Q: What is the target, and where does the binder sit?

A: The target is a putative tail assembly protein, possibly just one domain of it. A nanobody is modeled against a patch of strands, loops and helices bearing both hydrophobic and charged side chains. All structures and effects on binding here are computed, and none has been checked by experiment.

Q: Here are the starting sequences, each numbered sequentially rather than by an antibody scheme.

Target: MITPSGAVPLLKRPFVHGVWDCWAVCEEWYQREWGLEFESFQRADCWWESADSTSLYEANYAAAGFEQVDTPQRGDMIVMEVGRTAHPNHAGIYLGTEPALPGEDSGVFGPGPFVLHHLYGRPSEVIVYGGPWLQRTRLILRHKEAR

Nanobody: QVQLQESGGGLVAAGGSLRLSCAASGNIKRIFAMGWYRQAPGKERELVASIILGIETNYADSVKGRFTISRDNAKNTVYLAMASLKPEDTAVYYCAAALLGSRRDYDSPEIDYDYWGQGTQVTVSS

Predicted starting complex, target first:
């Protein structure tokens, strides 16, 4: 399915490791909204995560141009822990109160705030960012070229 | 390390208003949640209000509709606006902060706060 702009939709993607995963939806959001390009990585789905719990975790997101912040704004990456892994393993894009994506109907209403994400084993979607999702938040990352 | 400085307490007549402030300093980019607690003489410390990531607010039932928590991100300050004050609101009010990245029980809505202020007295006269 192609959006009116000719791009592959961000929503309702099947989860496919290394192709359509939590990072891929974030990367494409940044490319489409801010024209950012990221180097291709041969890492796990969440390139900021390390199974070895290395001290280079912060260096990974800093190398991609991100810094940690404590209050989200539109375009920030919300880094979360899903399950009891003791490590961040999931991320999405904070949309603020405006859930709309260009050329796509998010299917969500209400005051928000919202996050675009692609959870393992589920279609990509926009969710309300509250309650348990707030509790699972481990980092908030802002790109140095945020607009 | 986060340091919390409370202000705005005092004596006020019943029905009156006060605004408490809690200024945070130090590694403030790691703050996940800030909250206000109070402790009256002879009672346990209780949650009054909390704000999580500047987004979600929670209130004790006894203060809903009368108290408002808010955060000024530019000043790294959390406020507790208290209106329609009652004598039973008399207590020492404490500011607290919890950090991002601390492991929490995701099945519990309770937040384990890492840092606490020294408290500010609020006294409501009848």
């Amino acid at each position: 399915m192609i959006t009116p702009s000719g791009a592959v939709p961000l929503l309702k993607r099947p989860f496919v490791h290394g192709v359509w995963d939590c990072w891929a939806v974030c990367e494409e959001w940044y490319q489409r909204e801010w024209g950012l390009e990221f180097e291709s990585f041969q890492r796990a789905d969440c390139w900021w995560e390390s199974a070895d719990s290395t001290s280079l975790y912060e260096a990974n997101y800093a190398a991609a141009g991100f810094e940690q912040v404590d209050t989200p704004q539109r375009g920030d990456m919300i880094v979360m822990e899903v399950g009891r892994t003791a490590h961040p393993n999931h991320a999405g894009i904070y949309l603020g109160t405006e859930p709309a994506l260009p050329g796509e109907d998010s299917g969500v209403f209400g005051p928000g705030p919202f996050v675009l994400h692609h959870l393992y084993g589920r279609p990509s979607e926009v969710i309300v960012y509250g309650g348990p999702w707030l509790q699972r938040t481990r980092l908030i990352l802002r790109h140095k070229e945020a607009r | 390390q986060v340091q919390l400085q409370e202000s705005g307490g005092g004596l006020v007549a019943a029905g009156g208003s006060l605004r408490l402030s809690c200024a945070a300093s130090g590694n403030i980019k790691r703050i996940f949640a800030m909250g206000w607690y109070r402790q009256a003489p002879g009672k346990e410390r209780e949650l009054v209000a909390s704000i999580i990531l500047g987004i979600e607010t929670n209130y004790a039932d006894s203060v809903k509709g009368r108290f408002t928590i808010s955060r000024d991100n530019a000043k790294n300050t959390v406020y507790l606006a208290m209106a329609s004050l009652k004598p039973e609101d008399t207590a020492v009010y404490y500011c607290a902060a919890a950090l991002l990245g601390s492991r929490r029980d995701y099945d519990s809505p309770e937040i384990d706060y890492d840092y606490w202020g020294q408290g500010t007295q609020v006294t409501v006269s009848s």

What does F32I/R104T do?

A: The calculation disfavors it. In the starting design, our baseline, the binder's Phe32 in CDR1 rests against target Leu134, while Arg104 in CDR3 grazes target Gln135, Thr137 and Arg138. The variant has no reliable placement on the target, and the two substitutions cannot be judged separately.

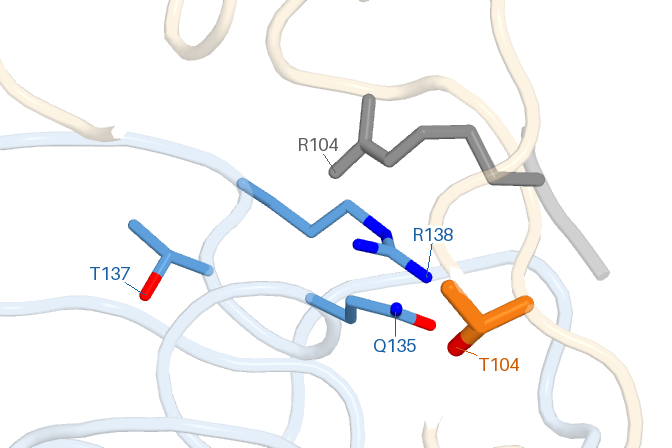
R104T beside target Gln135, Thr137 and Arg138, with the old side chain gray, the new one orange and target residues blue. The close-ups each come from a single predicted structure, whose polar contacts are dashed; only those that persist from model to model count as bonds in the text.

Q: What about D105V?

A: This variant is disfavored. The binder's Asp105 in CDR3 only brushes target Arg84, and with valine the binding geometry becomes uncertain. Losing a negative charge near that arginine may be the cost.

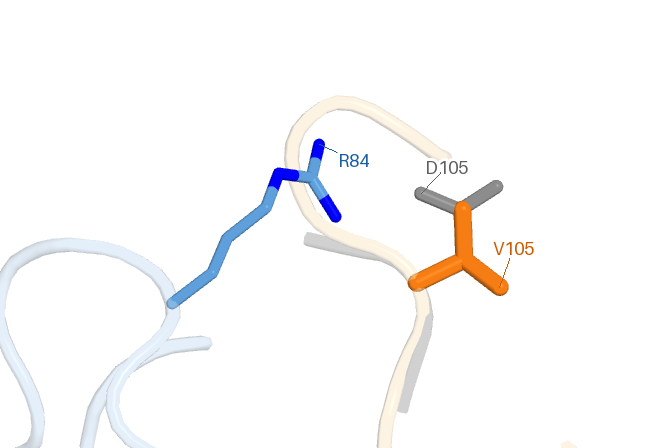
D105V with target Arg84.

Q: How does R104K fare?

A: It is disfavored too. Lysine keeps the positive charge, yet the binder no longer docks convincingly. Arginine's broad, hydrogen-bonding guanidinium group may matter, though its light contacts do not establish that.

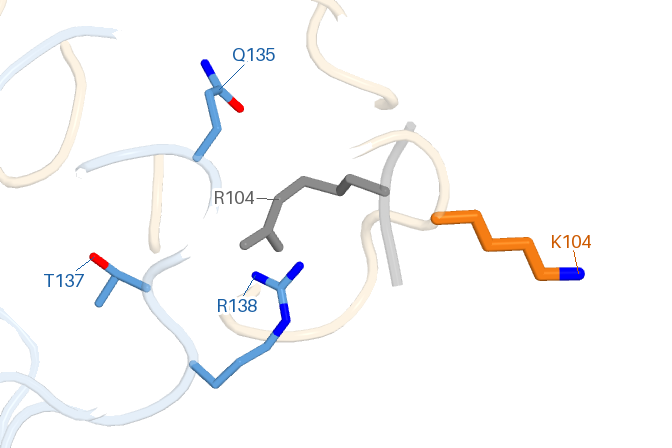
R104K near target Gln135, Thr137 and Arg138.

Q: And L53M?

A: The calculation goes against it. The binder's Leu53 in CDR2 nestles against target Tyr129 and Ile140, whereas the methionine variant finds no dependable fit. This hydrophobic spot may prefer leucine's branched shape to a flexible, unbranched chain.

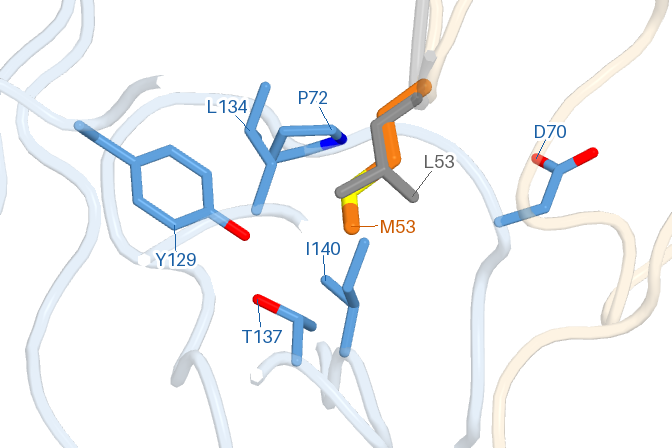
L53M among target Pro72, Tyr129, Leu134 and Ile140.

Q: What happens with R104Y?

A: It is disfavored, and its position on the target is unresolved. Tyrosine offers bulk and a hydroxyl but, like lysine, fails to replace arginine beside target Gln135, Thr137 and Arg138. That suggests neither size nor charge alone is enough.

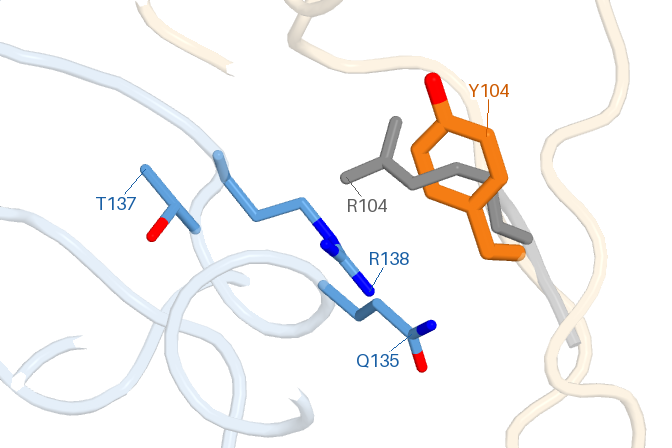
R104Y alongside target Gln135, Thr137 and Arg138.

Q: What is the result for F32W/R103I?

A: The pair is disfavored, with no trustworthy arrangement of the complex. Tryptophan might crowd target Leu134, where the binder's Phe32 sits. Arg103 in CDR3 has no consistent contact with the target, but it changes too, so either substitution could be responsible.

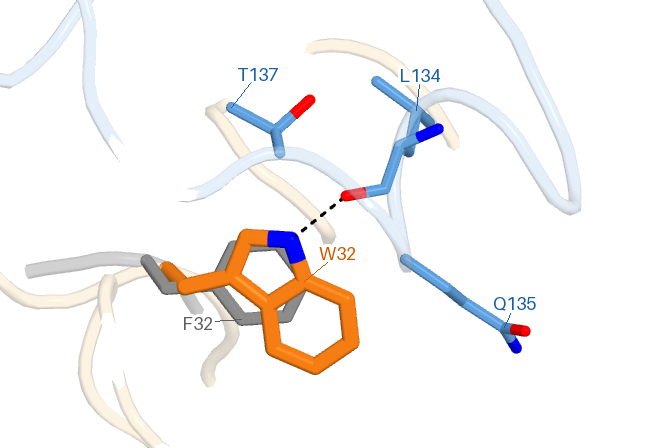
F32W with target Leu134, Gln135 and Thr137.

Q: Does S102T change anything?

A: The calculation is essentially indifferent. Neither serine nor threonine at this CDR3 position touches the target consistently, which may be why the extra methyl group is tolerated. The baseline keeps serine.

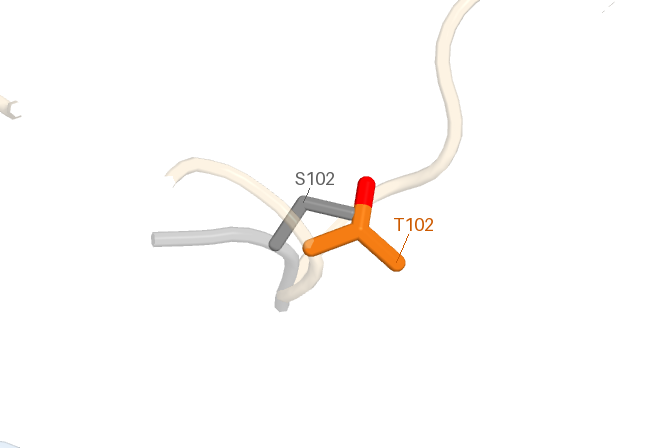
S102T, with no target residue near enough to draw.

Q: What about K29S?

A: It comes out disfavored. The binder's Lys29 in CDR1 skims target Val69 and Asp70, and the serine variant cannot be placed with confidence. A long, positive side chain plausibly suits this acidic stretch.

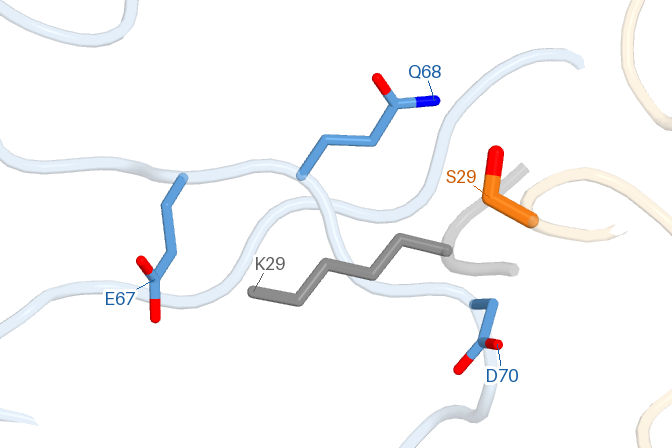
K29S near target Glu67, Gln68 and Asp70.

Q: How does R103M do?

A: The calculation disfavors it, and the docking becomes uncertain. Since the binder's Arg103 has no lasting contact with the target, the contacts do not explain this result.

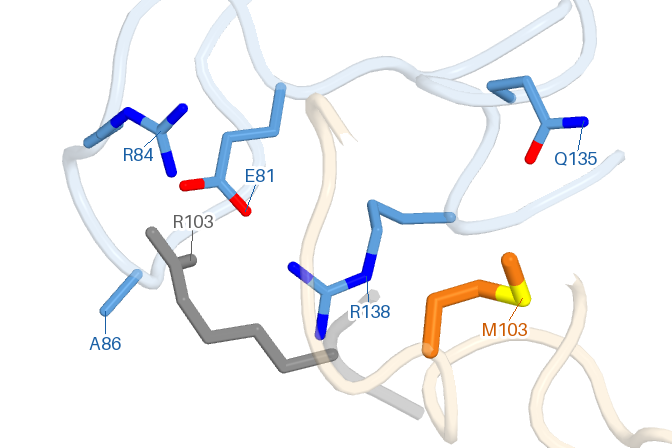
R103M laid onto the baseline's pose, with target Glu81, Arg84, Gln135 and Arg138.

Q: And L100F?

A: This one is favored and becomes the baseline. The binder's Leu100 in CDR3 only grazes target Gln68, Val69, Asp70, Thr137 and Arg138. Phenylalanine presses against Asp70, Thr137, Arg138, Leu139 and Ile140, and its backbone hydrogen-bonds to Arg138. The larger, flat ring probably fills space that leucine leaves open. Elsewhere, the backbone of the binder's Lys29 gains a hydrogen bond to target Gln68, while its Ile55 loses contact with target Tyr94 and Pro113.

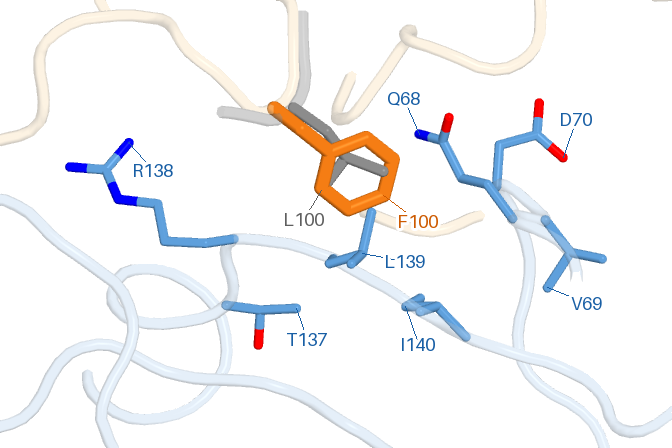
L100F with target Asp70, Thr137, Arg138, Leu139 and Ile140.

Q: What does K29S do on this baseline?

A: It is strongly disfavored. The binder's Lys29 now forms a salt bridge with target Glu67 as well as the backbone bond to Gln68, and the variant has no settled placement. Serine could in principle keep a backbone bond but cannot pair charges, so the lost salt bridge may explain the heavier penalty.

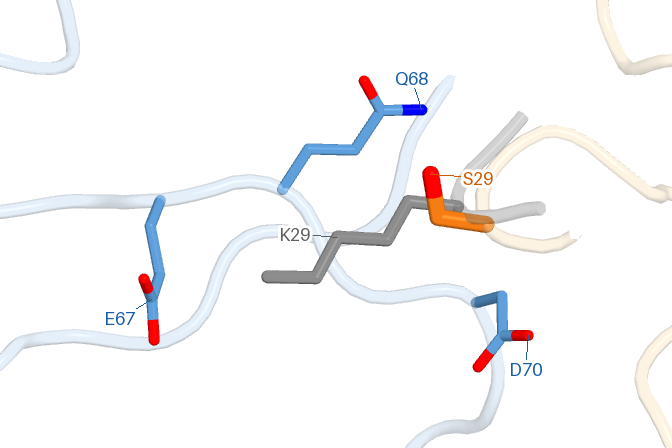
K29S beside target Glu67, Gln68 and Asp70.

Q: What about L53T?

A: The calculation disfavors it by a wide margin. In this baseline the binder's Leu53 lies against target Tyr129, Leu134 and Thr137, and with threonine no credible complex emerges. Threonine is shorter and more polar. Together with the methionine result, this suggests the spot needs both leucine's hydrophobicity and its shape.

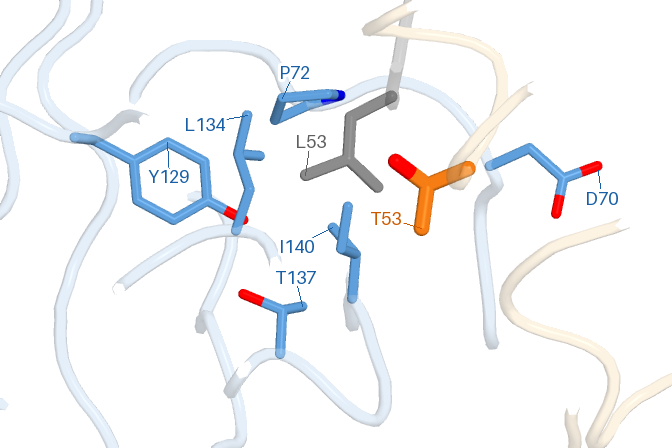
L53T among target Tyr129, Leu134, Thr137 and Ile140.

Q: How does E56F/S108N fare?

A: It is favored, and both substitutions carry forward. The binder's Glu56 in CDR2 hydrogen-bonds to the backbone of target Gly131 and touches Leu134. Phenylalanine gives up that bond but lies against target Pro113, Tyr129 and Leu134, a largely nonpolar surface suited to a ring. In CDR3, Asn108 keeps the backbone hydrogen bond that Ser108 makes to target Gln135.

Meanwhile, the binder's Leu53 gains a backbone hydrogen bond to target Thr71, and its Ile55 loses contact with target Tyr129. The new aromatic packing is a plausible reason for the gain, but neither substitution is tested alone.

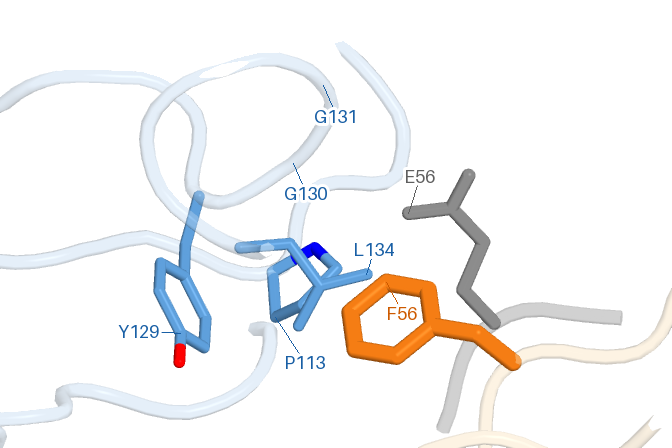
E56F with target Pro113, Tyr129, Gly131 and Leu134.

Q: What is the outcome for P109D?

A: The calculation favors it, making it the baseline. The binder's Pro109 in CDR3 hydrogen-bonds through its backbone to target Gln135, whereas aspartate simply rests against that residue. The binder's Asn108 also loses its bond to Gln135, and its Phe100 loses contact with target Thr137. In exchange, Phe100 shows its backbone bond to target Arg138 again, and the binder's Arg104 settles against that same arginine. Removing the rigid proline may let the loop seat better, since the aspartate's own contact explains little.

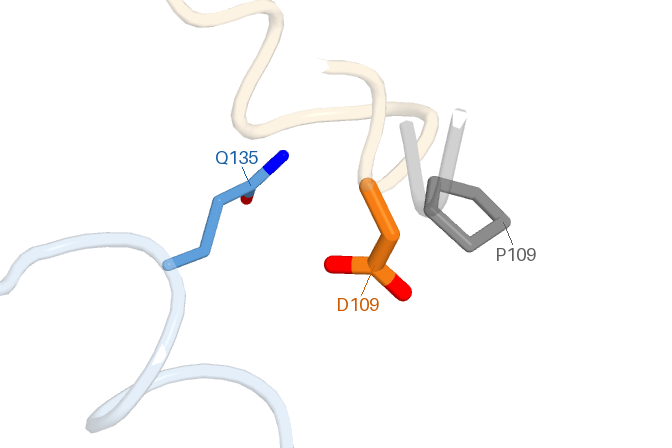
P109D next to target Gln135.

Q: And Y106E?

A: It is heavily disfavored. The binder's Tyr106 in CDR3 hydrogen-bonds to target Glu81 and Arg138 and lies against Glu81, Gln135 and Arg136. Glutamate makes only glancing contact with Glu81, Gly83, Gln135 and Arg136, probably because it lacks the ring and brings a negative charge near Glu81. The losses spread: the binder's Leu53 leaves target Leu134, Phe100 loses its bond to target Arg138, and Arg104 loses one to the backbone of target Gln135.

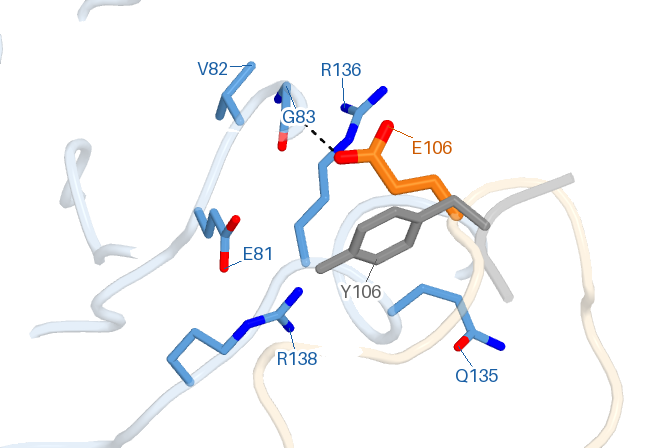
Y106E among target Glu81, Gly83, Gln135, Arg136 and Arg138.

Q: Which design is best overall?

A: The calculation strongly favors E56F/L100F/S108N/P109D over the start, although its predicted interface is only moderately confident.

Final sequence: QVQLQESGGGLVAAGGSLRLSCAASGNIKRIFAMGWYRQAPGKERELVASIILGIFTNYADSVKGRFTISRDNAKNTVYLAMASLKPEDTAVYYCAAALFGSRRDYDNDEIDYDYWGQGTQVTVSS

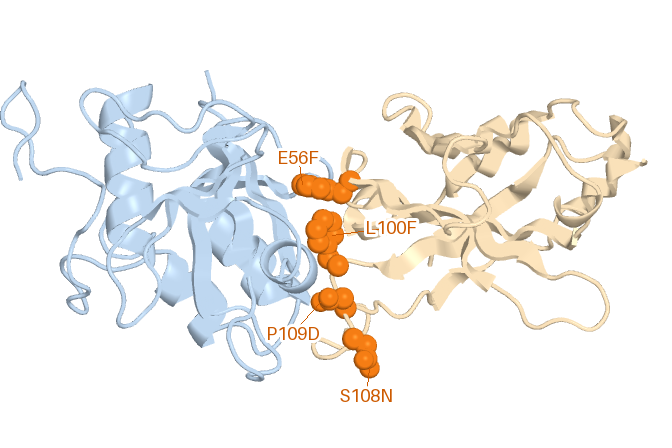
The final complex, with the target pale blue, the binder pale orange and side chains that differ from the start as orange spheres.

Q: What does this target want from a binder?

A: The predictions favor a hydrophobic center: binder Leu53 against target Tyr129, Leu134 and Ile140, and Phe100 along target Arg138 to Ile140. Binder Phe32 and Phe56 also cover target Leu134, though neither is tested in isolation.

Around that center, they favor a tyrosine at binder position 106 for packing and hydrogen bonding to target Glu81 and Arg138, lysine at 29 near the acidic stretch, and arginine at 104 to reach the target's backbone at Gln135. Aspartate is preferred to proline at 109. Modeled salt bridges from binder Arg30, Arg71 and Asp107 to target Glu58, Asp70 and Arg84, respectively, complete the rim, but those positions are never varied.

The predictions argue against glutamate at 106, methionine or threonine at 53, serine at 29, and lysine or tyrosine at 104. They also discourage trading the binder's Arg103 or Asp105 for hydrophobic residues, so sparse contact does not mean a position is free to change.